# Designing a nanobody against a Burkholderiales NYN domain protein

Our starting design is a nanobody, a single antibody domain of 120 residues whose loops CDR1, CDR2 and CDR3 usually do most of the recognition. Its target is an NYN domain-containing protein from Burkholderiales, on which it has no reliably predicted resting place. Every structure and every verdict on binding here comes from computation, not measurement.

Target sequence: MNPSSPRVMLLIDADNVSSDVIEQAVQRTMAEHGAIHVRRAYCNAETALKQQAMFKRLSVRPMVNLSAGKNSTDIALAVDAMDLAVAERPDIVVLVSSDSDFAPLVIRLREKGCRVCGIGQQGKTGDETVAVYDSFIDLQHHQSDRAAAAKPAAKRAPRAPRRAKATPAPAVARVPVLPEDVLRILDAVPELGAGGKIELNHAAERLRGAKLLGKSASSPKLFKKYPELFALTPEKTPNKVQYVGPLAS

Starting nanobody: QVQLQESGGGLVQAGGSLRLSCAASGSISRIFVVGWYRQAPGKQRELVAAIDGGRYAHYANSVKGRFTISRDNAANTVYLQMNSLKPEDTAVYYCNVLDQGPDDDDAWYWGQGTQVTVSS

Computed backbone of the complex, before any changes:
């Protein structure tokens, strides 16, 4: 393996995190580390069936284990993670979990030479567990936004609870078919589909070239038609745009 | 390739029972996860019951205590026993299967559906 192209495993405790967090975790891992060599979600049968479209779209393999108790998925993840670490020798392991104490697993993976990055949901992972990771990010369920905007990792949040409780994530429509004009926008500006935060006037230039935005039309107004799918920053006078919706496929 | 065939649907009076079957045929590696979905007119398809390879079952709240999912691995068949049926159980019922083979060759299959109609 070329050292400049790390081997990355993404392992998701899917019974304990929302589908929105799972999608954000895949997007961020791709953006930060590039290709993901192993993508596995550990779940019961109900979760596997309910989330099948998302798993298929994200190329995440559901690892459905015999569910006997509350922690059986955690155990299955830990066993599989160590087996994969020995067999595949990953450089980076990304663990996605809501509240599980994976500290012993993280320590053992680090002893095997892996850099271990954690992704949690809404601050539910205890501080002592967070401390054993090489980096840790808490994500908001369903876009209380902006959790995806924190690119440097490492934020166990100085004021963590404040933003976390500001707005409950809206119970927005389940995995909707993306509007046709959103699909056209993502086709015209592929950098948006990859989850990048790009200059607004660059996006507007591409959209005008694709005849999706009129000469005198306001590009922020176009993106504001879909506030749950596009984030504009700064709020008052936006100059950047980021796609924060489900992966287009 | 796997083909799924649902059967056992029909018309039944409220309070009655039906047993649905989902028989799998074709090139079957292993069937790890089986679910029954239903779709009532004008509504979205919803998961009703699920069973994994270890025989643990999960049910939608609306059917708990009335429906029982089971599987016969030797026959590659999954059953949904539906008791105490209500008019709101009227829907097309679909079998959905995850067949996991070696080395990331997982495949999801859907049956064609079987109609269940519960009259008042």
């Amino acid at each position: 393996m070329n050292p400049s192209s790390p081997r990355v495993m993404l392992l998701i405790d899917a019974d304990n995190v929302s589908s929105d967090v799972i999608e954000q975790a895949v997007q961020r891992t791709m953006a930060e580390h590039g290709a993901i060599h192993v993508r596995r979600a550990y779940c019961n049968a109900e979760t596997a069936l309910k989330q099948q479209a998302m798993f298929k779209r994200l190329s995440v393999r559901p690892m459905v284990n015999l569910s006997a108790g509350k922690n059986s998925t955690d155990i299955a993840l830990a066993v599989d993670a160590m087996d994969l670490a020995v067999a595949e020798r990953p450089d980076i392991v990304v663990l996605v979990s809501s509240d599980s104490d994976f500290a012993p697993l993280v320590i053992r993976l680090r002893e095997k030479g892996c850099r271990v990055c954690g992704i949690g949901q809404q601050g539910k992972t205890g501080d002592e567990t967070v401390a054993v990771y090489d980096s840790f990010i808490d994500l908001q369920h369903h876009q209380s936004d902006r959790a995806a905007a924190a690119k440097p990792a490492a934020k166990r949040a100085p004021r963590a609870p404040r933003r976390a409780k500001a707005t409950p994530a809206p119970a927005v429509a389940r995995v909707p078919v993306l509007p046709e004009d959103v699909l056209r926008i993502l086709d015209a500006v592929p950098e948006l589909g990859a989850g990048g935060k790009i200059e607004l006037n660059h996006a507007a230039e591409r959209l005008r070239g694709a005849k999706l935005l009129g000469k005198s039309a306001s590009s922020p107004k176009l993106f504001k038609k879909y506030p749950e799918l596009f984030a504009l920053t700064p709020e008052k006078t936006p100059n950047k745009v980021q796609y924060v919706g489900p992966l287009a496929s | 390739q796997v083909q799924l065939q649902e059967s056992g649907g029909g018309l039944v009076q409220a309070g009655g029972s039906l047993r649905l079957s989902c028989a799998a045929s074709g090139s079957i590696s292993r069937i790890f996860v089986v679910g029954w979905y239903r779709q009532a007119p004008g509504k979205q398809r919803e998961l009703v019951a699920a069973i994994d390879g270890g025989r643990y079952a999960h049910y939608a709240n609306s059917v708990k205590g009335r429906f029982t999912i089971s599987r016969d691995n030797a026959a590659n068949t999954v059953y949904l026993q539906m008791n105490s049926l209500k008019p709101e159980d009227t829907a097309v019922y679909y079998c959905n299967v995850l067949d996991q083979g070696p080395d990331d060759d997982d495949a999801w299959y859907w049956g064609q559906g079987t109609q269940v109609t519960v009259s008042s």

Residues are numbered sequentially along each chain, not by an antibody convention. Each round mutates the current lead, the best design so far, and is judged against it.

## Round 1

We begin with Asp52Gly and Gly54Asp in CDR2, and Asp104Tyr and Asp106Glu in CDR3. None of the original residues has a known partner. If we introduce these mutations, what we will see is looser predicted binding. The placement stays uncertain, so contacts offer no explanation.

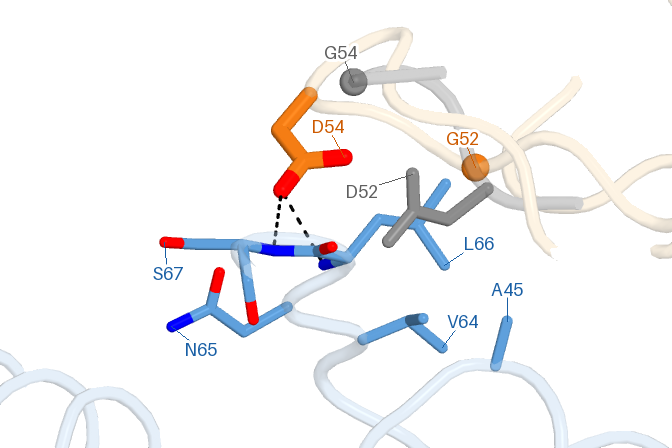
Asp52Gly and Gly54Asp with target Ala45 and Val64 to Ser67, with old side chains in gray, new ones in orange and target residues in blue. The close-ups each come from a single predicted structure, whose polar contacts are dashed; a bond that most other predictions lack is treated as absent in the text.

## Round 2

Next come Gly54Phe and His58Lys in CDR2, with Gly101Asp and Trp108Asp in CDR3, again at positions without defined contacts. This set, when placed in the current lead, unfavorably shifts predicted binding. No dependable pose emerges, and we cannot single out a cause.

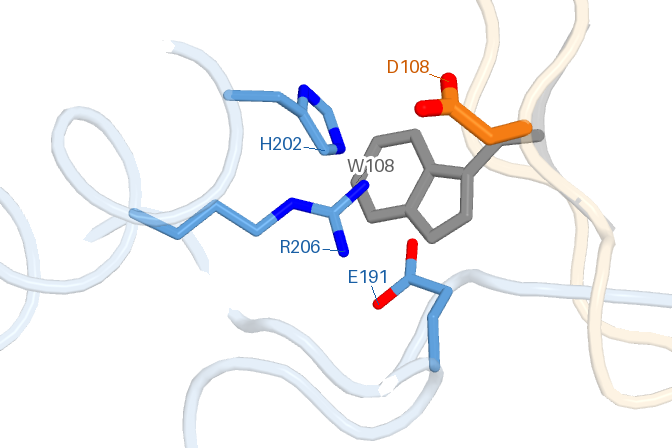
Trp108Asp, shown with target Glu191, His202 and Arg206.

## Round 3

Val34Leu in CDR1, Asp52Met and Gly54Val in CDR2, and Asp106Trp in CDR3 put larger hydrophobic side chains at positions with no established partners. The binder bearing them is predicted to engage the target less tightly than the current lead does. The added greasy surface yields no settled interface.

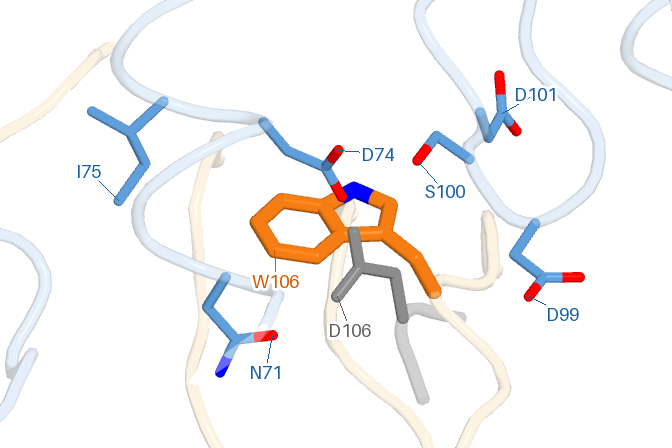
Asp106Trp, shown with target Asn71, Asp74, Ile75 and Asp99 to Asp101.

## Round 4

Tyr56Glu adds a negative charge to CDR2, while Asp106Tyr removes one from CDR3. Neither old residue has an assignable contact. If we introduce the pair, we see looser computed binding, with the pose still unresolved.

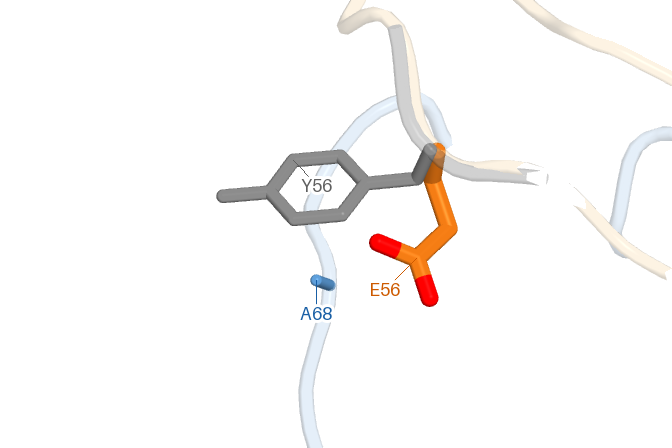
Tyr56Glu, shown with target Ala68.

## Round 5

Now Asp106Tyr is made alone, replacing the same unplaced aspartate. Put into the current lead, it shifts predicted binding unfavorably. This tyrosine is thus unhelpful even without Tyr56Glu, though no trustworthy pose tells us why.

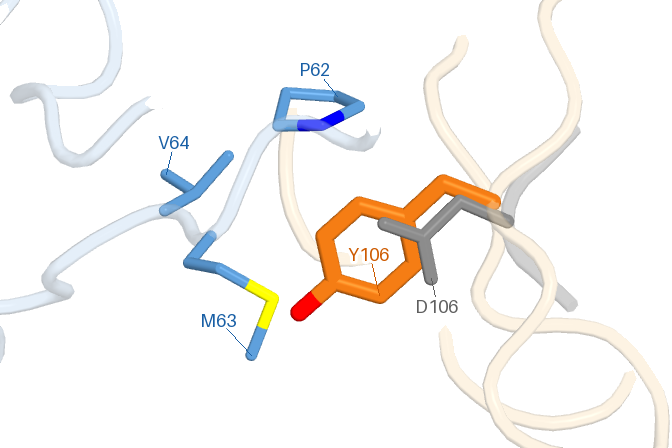
Asp106Tyr, shown with target Pro62, Met63 and Val64.

## Round 6

Gly54Leu and His58Asp in CDR2 join Leu98Phe and Asp106Ser in CDR3, all at positions whose partners are undefined. The binder bearing them is expected to hold the target less tightly than the current lead does. Its placement remains in doubt, and we keep the starting design.

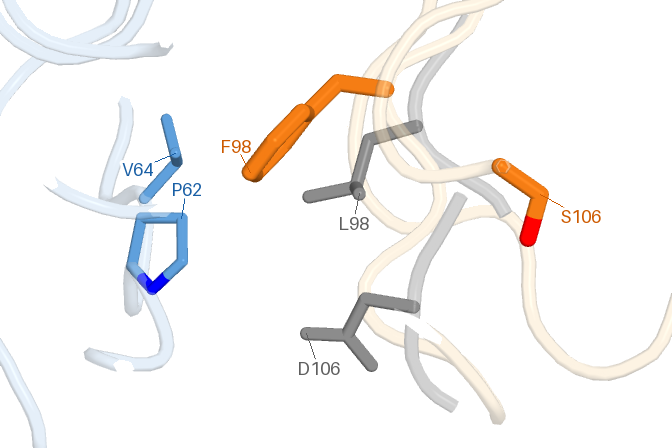
Asp106Ser and Leu98Phe, shown with target Pro62 and Val64.

## Round 7

Phe32Leu replaces an aromatic ring in CDR1, so far without a known contact, with a smaller branched side chain. If we introduce it, what we will see is far tighter predicted binding, and this design becomes the current lead.

A credible pose now appears, with Leu32 resting against target Val64 on a strand. Leucine and valine make a natural hydrophobic pair, and the smaller residue may let CDR1 settle where phenylalanine could not. Because the mutation comes alone, it earns the credit.

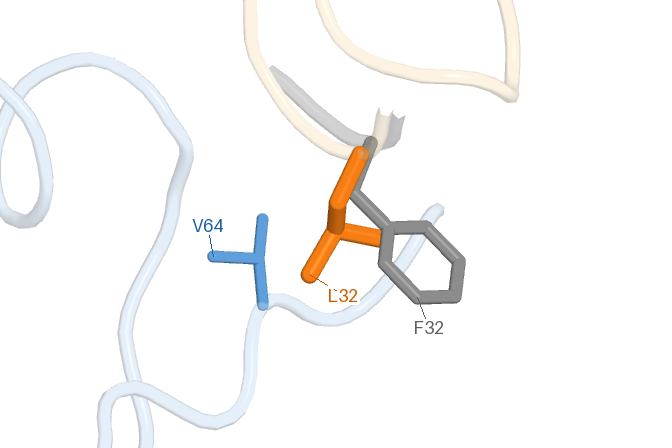
Phe32Leu, shown with target Val64.

## Round 8

Gly101Arg and Asp105Gly both lie in CDR3. The backbone of Gly101 hydrogen-bonds to target Arg61, and Asp105 grazes that same arginine. The pair, when placed in the current lead, shifts predicted binding sharply for the worse.

The pose is no longer reliable. Adding a positive charge and removing a negative one beside an arginine plausibly creates repulsion, although altered loop flexibility could also contribute.

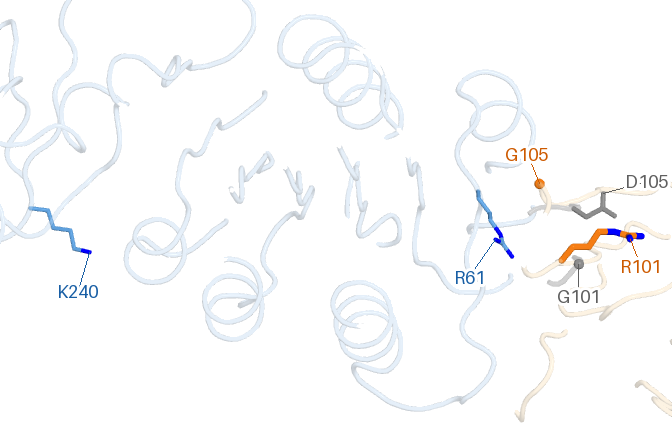
Gly101Arg and Asp105Gly, shown with target Arg61 and Lys240.

## Round 9

Here we make His58Asn in CDR2 and Trp108Tyr in CDR3. His58 leans on target Glu46, and Trp108 lies across target Ala48, Leu49 and Gln52, all helical residues. The binder bearing both mutations is predicted to engage the target more tightly than the current lead does, and both are carried forward.

Asn58 keeps the contact with Glu46. Tyr108 still covers Leu49 and Gln52 and now hydrogen-bonds to the backbone of Ala48, while binder Asn96 loses its contact with Leu49. A ring tipped with a hydroxyl may suit this partly polar patch, but we cannot separate the two mutations' effects.

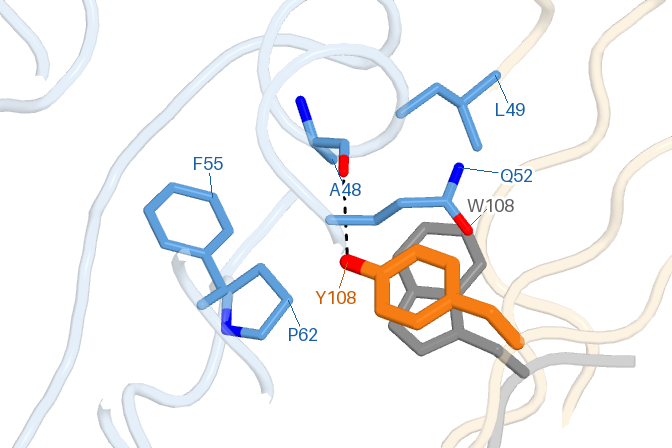
Trp108Tyr, shown with target Ala48, Leu49, Gln52, Phe55 and Pro62.

## Round 10

Val34Ala trims a CDR1 residue that only brushes target Leu49, and Asn58Tyr enlarges the CDR2 residue lying against target Glu46. If we introduce them, we see tighter modelled binding, and the variant takes the lead.

Ala34 still brushes Leu49, while Tyr58 keeps Glu46 and adds a hydrogen bond to target Lys50. The pose shifts: binder Tyr108 now nestles against target Ala48, but binder Gln100 gives up target Arg61 and Pro62, and binder Gly101 loses its bond to Arg61. Tyrosine's longer reach may explain the gain, though the smaller Ala34 could also help the binder reseat.

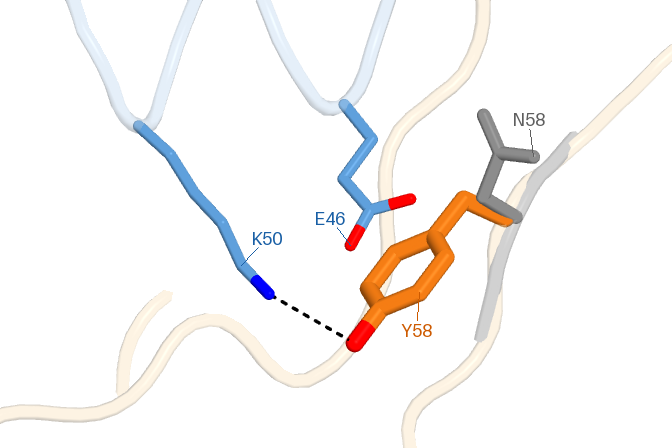
Asn58Tyr, shown with target Glu46 and Lys50.

## Round 11

Asp52Asn and Tyr58Gln both alter CDR2. Asp52 sits against Leu66 in a target loop, and Tyr58 touches target Glu46 and bonds to Lys50. These mutations, when placed in the current lead, greatly weaken predicted binding.

The binder loses its defined placement. Asparagine keeps aspartate's shape but not its charge, and glutamine lacks tyrosine's broad ring. Either loss could matter.

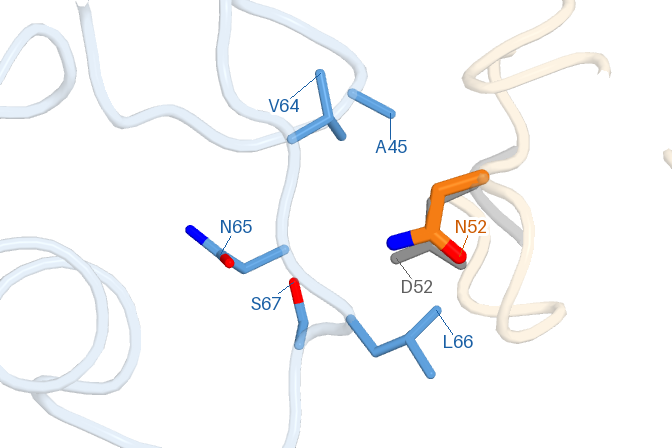
Asp52Asn, shown with target Ala45 and Val64 to Ser67.

## Round 12

Gly35Asp in CDR1 comes with Tyr109Arg in CDR3. Gly35 is just within reach of target Leu49, while Tyr109 makes no lasting target contact. The binder bearing them is predicted to engage the target far less tightly than the current lead does.

No convincing pose survives. An aspartate may crowd Leu49 and bury a charge against a hydrophobic surface, though Arg109 could instead disturb the binder's own loop.

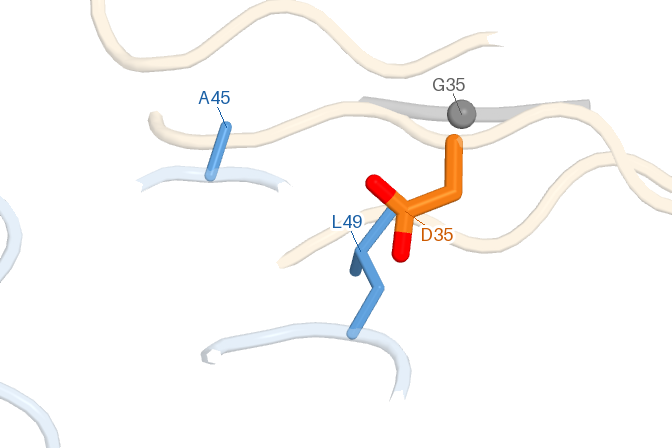
Gly35Asp, shown with target Ala45 and Leu49.

## Round 13

Val33Ala in CDR1 accompanies Asp99Asn, Gly101Asp and Asp106Gln in CDR3. Val33 contacts target Ala45, Leu49 and Val64, and Asp106 forms a salt bridge with target Arg61. Asp99 and Gly101 have no consistent partners. If we introduce the set, what we will see is tighter predicted binding, so all four enter the lead.

The pose moves again. Ala33 retains Ala45 and Leu49 but releases Val64. Gln106 lies along Arg61 and hydrogen-bonds to the backbone of target Pro62, while Asn99 and Asp101 find no steady partners. Elsewhere in the binder, Leu98 meets Pro62, the Asp104 backbone bonds to Arg61, and Leu47 leaves target Leu49. A closer fit of CDR3 along the strand may outweigh the lost salt bridge, but no mutation is isolated.

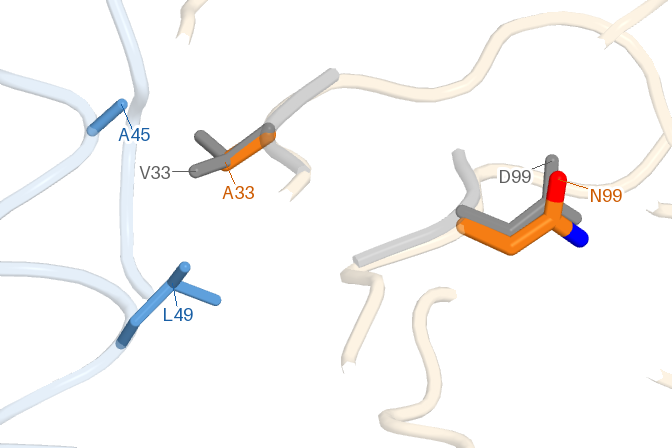
Val33Ala and Asp99Asn, shown with target Ala45 and Leu49.

## Round 14

We now try Asp52His in CDR2 and Gln100Asn in CDR3. Asp52 touches target Leu66 and hydrogen-bonds to the backbone of Ser67, whereas Gln100 only skims target Arg61. The pair, when placed in the current lead, shifts computed binding very unfavorably.

The pose becomes uncertain. Histidine may be a poor substitute for a compact carboxylate against the target loop, although shortening residue 100 could contribute.

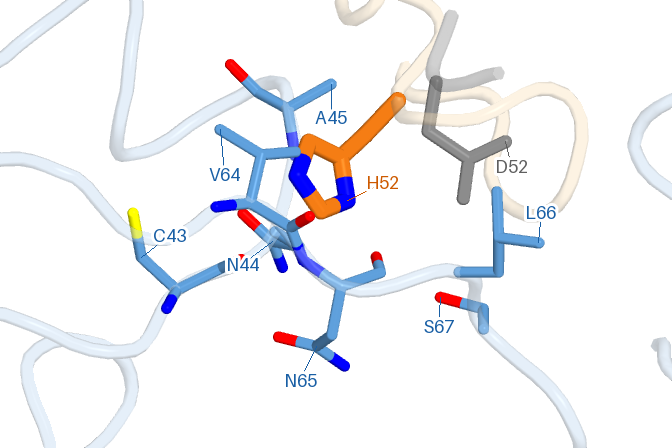
Asp52His, shown with target Cys43 to Ala45 and Val64 to Ser67.

## Round 15

Asn96Asp and Tyr108Leu lie near opposite ends of CDR3. Asn96 hydrogen-bonds to target Gln52, and Tyr108 bonds to the backbone of target Ala48 while covering Ala48, Leu49 and Gln52. The binder bearing these mutations is expected to engage the target much less tightly than the current lead does.

It has no dependable pose. Leucine has neither ring nor hydroxyl, and aspartate trades an amide donor for a charge, so both may loosen the hold on the helix.

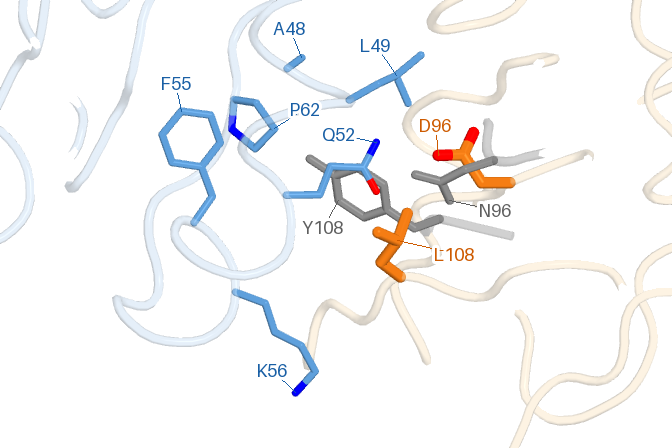
Tyr108Leu and Asn96Asp, shown with target Ala48, Leu49, Gln52, Phe55, Lys56 and Pro62.

## Round 16

Asp52Leu, Arg55Leu, Tyr58Asp and Tyr59Lys all fall in CDR2. Asp52 holds target Leu66 and Ser67, Tyr58 spans target Glu46 and Lys50, and Arg55 and Tyr59 have no persistent contacts. If we introduce them, we see far looser predicted binding.

The placement is lost. Leu52 has no side-chain group to bond with Ser67, and Asp58 may be repelled by Glu46. Every replacement of Asp52 has fared poorly, which suggests it matters, but each came with other mutations.

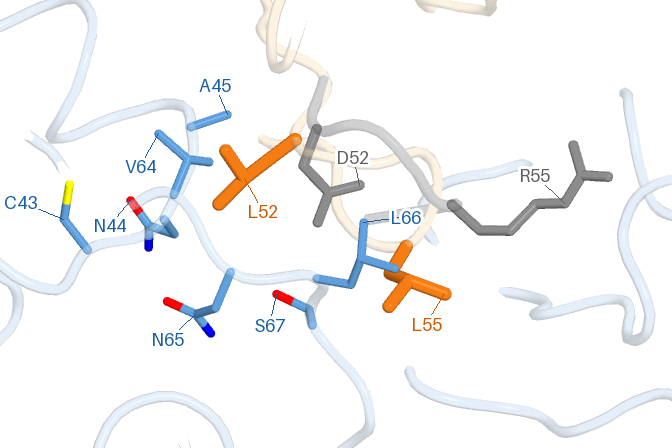
Asp52Leu and Arg55Leu, shown with target Cys43 to Ala45 and Val64 to Ser67.

## What the predictions favor

The best design is the one from round 13, with a confidently modelled interface and far better predicted binding than the start. It carries Phe32Leu, Val33Ala, Val34Ala, His58Tyr (by way of asparagine), Asp99Asn, Gly101Asp, Asp106Gln and Trp108Tyr.

Final nanobody: QVQLQESGGGLVQAGGSLRLSCAASGSISRILAAGWYRQAPGKQRELVAAIDGGRYAYYANSVKGRFTISRDNAANTVYLQMNSLKPEDTAVYYCNVLNQDPDDDQAYYWGQGTQVTVSS

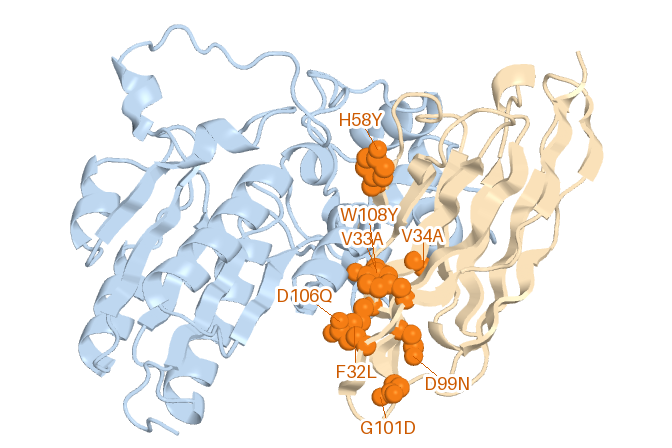
The whole final complex, with the target in pale blue, the binder in pale orange and side chains that differ from the start as orange spheres.

On the target's helical surface, the predictions favor small residues at close quarters and aromatic rings around them. Binder Ala33 and Ala50 meet target Ala45, and Ala33 also meets Leu49. Binder Tyr58 and Tyr108 combine packing with hydrogen bonds to target Lys50 and the Ala48 backbone, respectively, while binder Asn96 offers a neutral amide to target Gln52. The framework helps too: its Tyr37 bonds to the backbone of target Leu49, its Leu47 lies against Glu46 and Lys50, and its Trp110 against Gln52.

Along the target's strand, they favor an acidic and polar CDR3. Binder Asp104 forms a salt bridge with target Arg61, binder Gln106 bonds to the backbone of target Pro62, and binder Leu98 supplies hydrophobic contact with that proline. At the target's Leu66–Ser67 loop, they favor the compact binder Asp52, with Tyr56 alongside. They also prefer leucine to phenylalanine at binder position 32, the one gain traced to a single mutation, even though Leu32 is not among the final contacts.

The changes to avoid are inferred from combined mutations: making CDR3 more positive near target Arg61, putting a charge at binder position 35 or 96, replacing Asp52, and giving up the tyrosines at 58 and 108.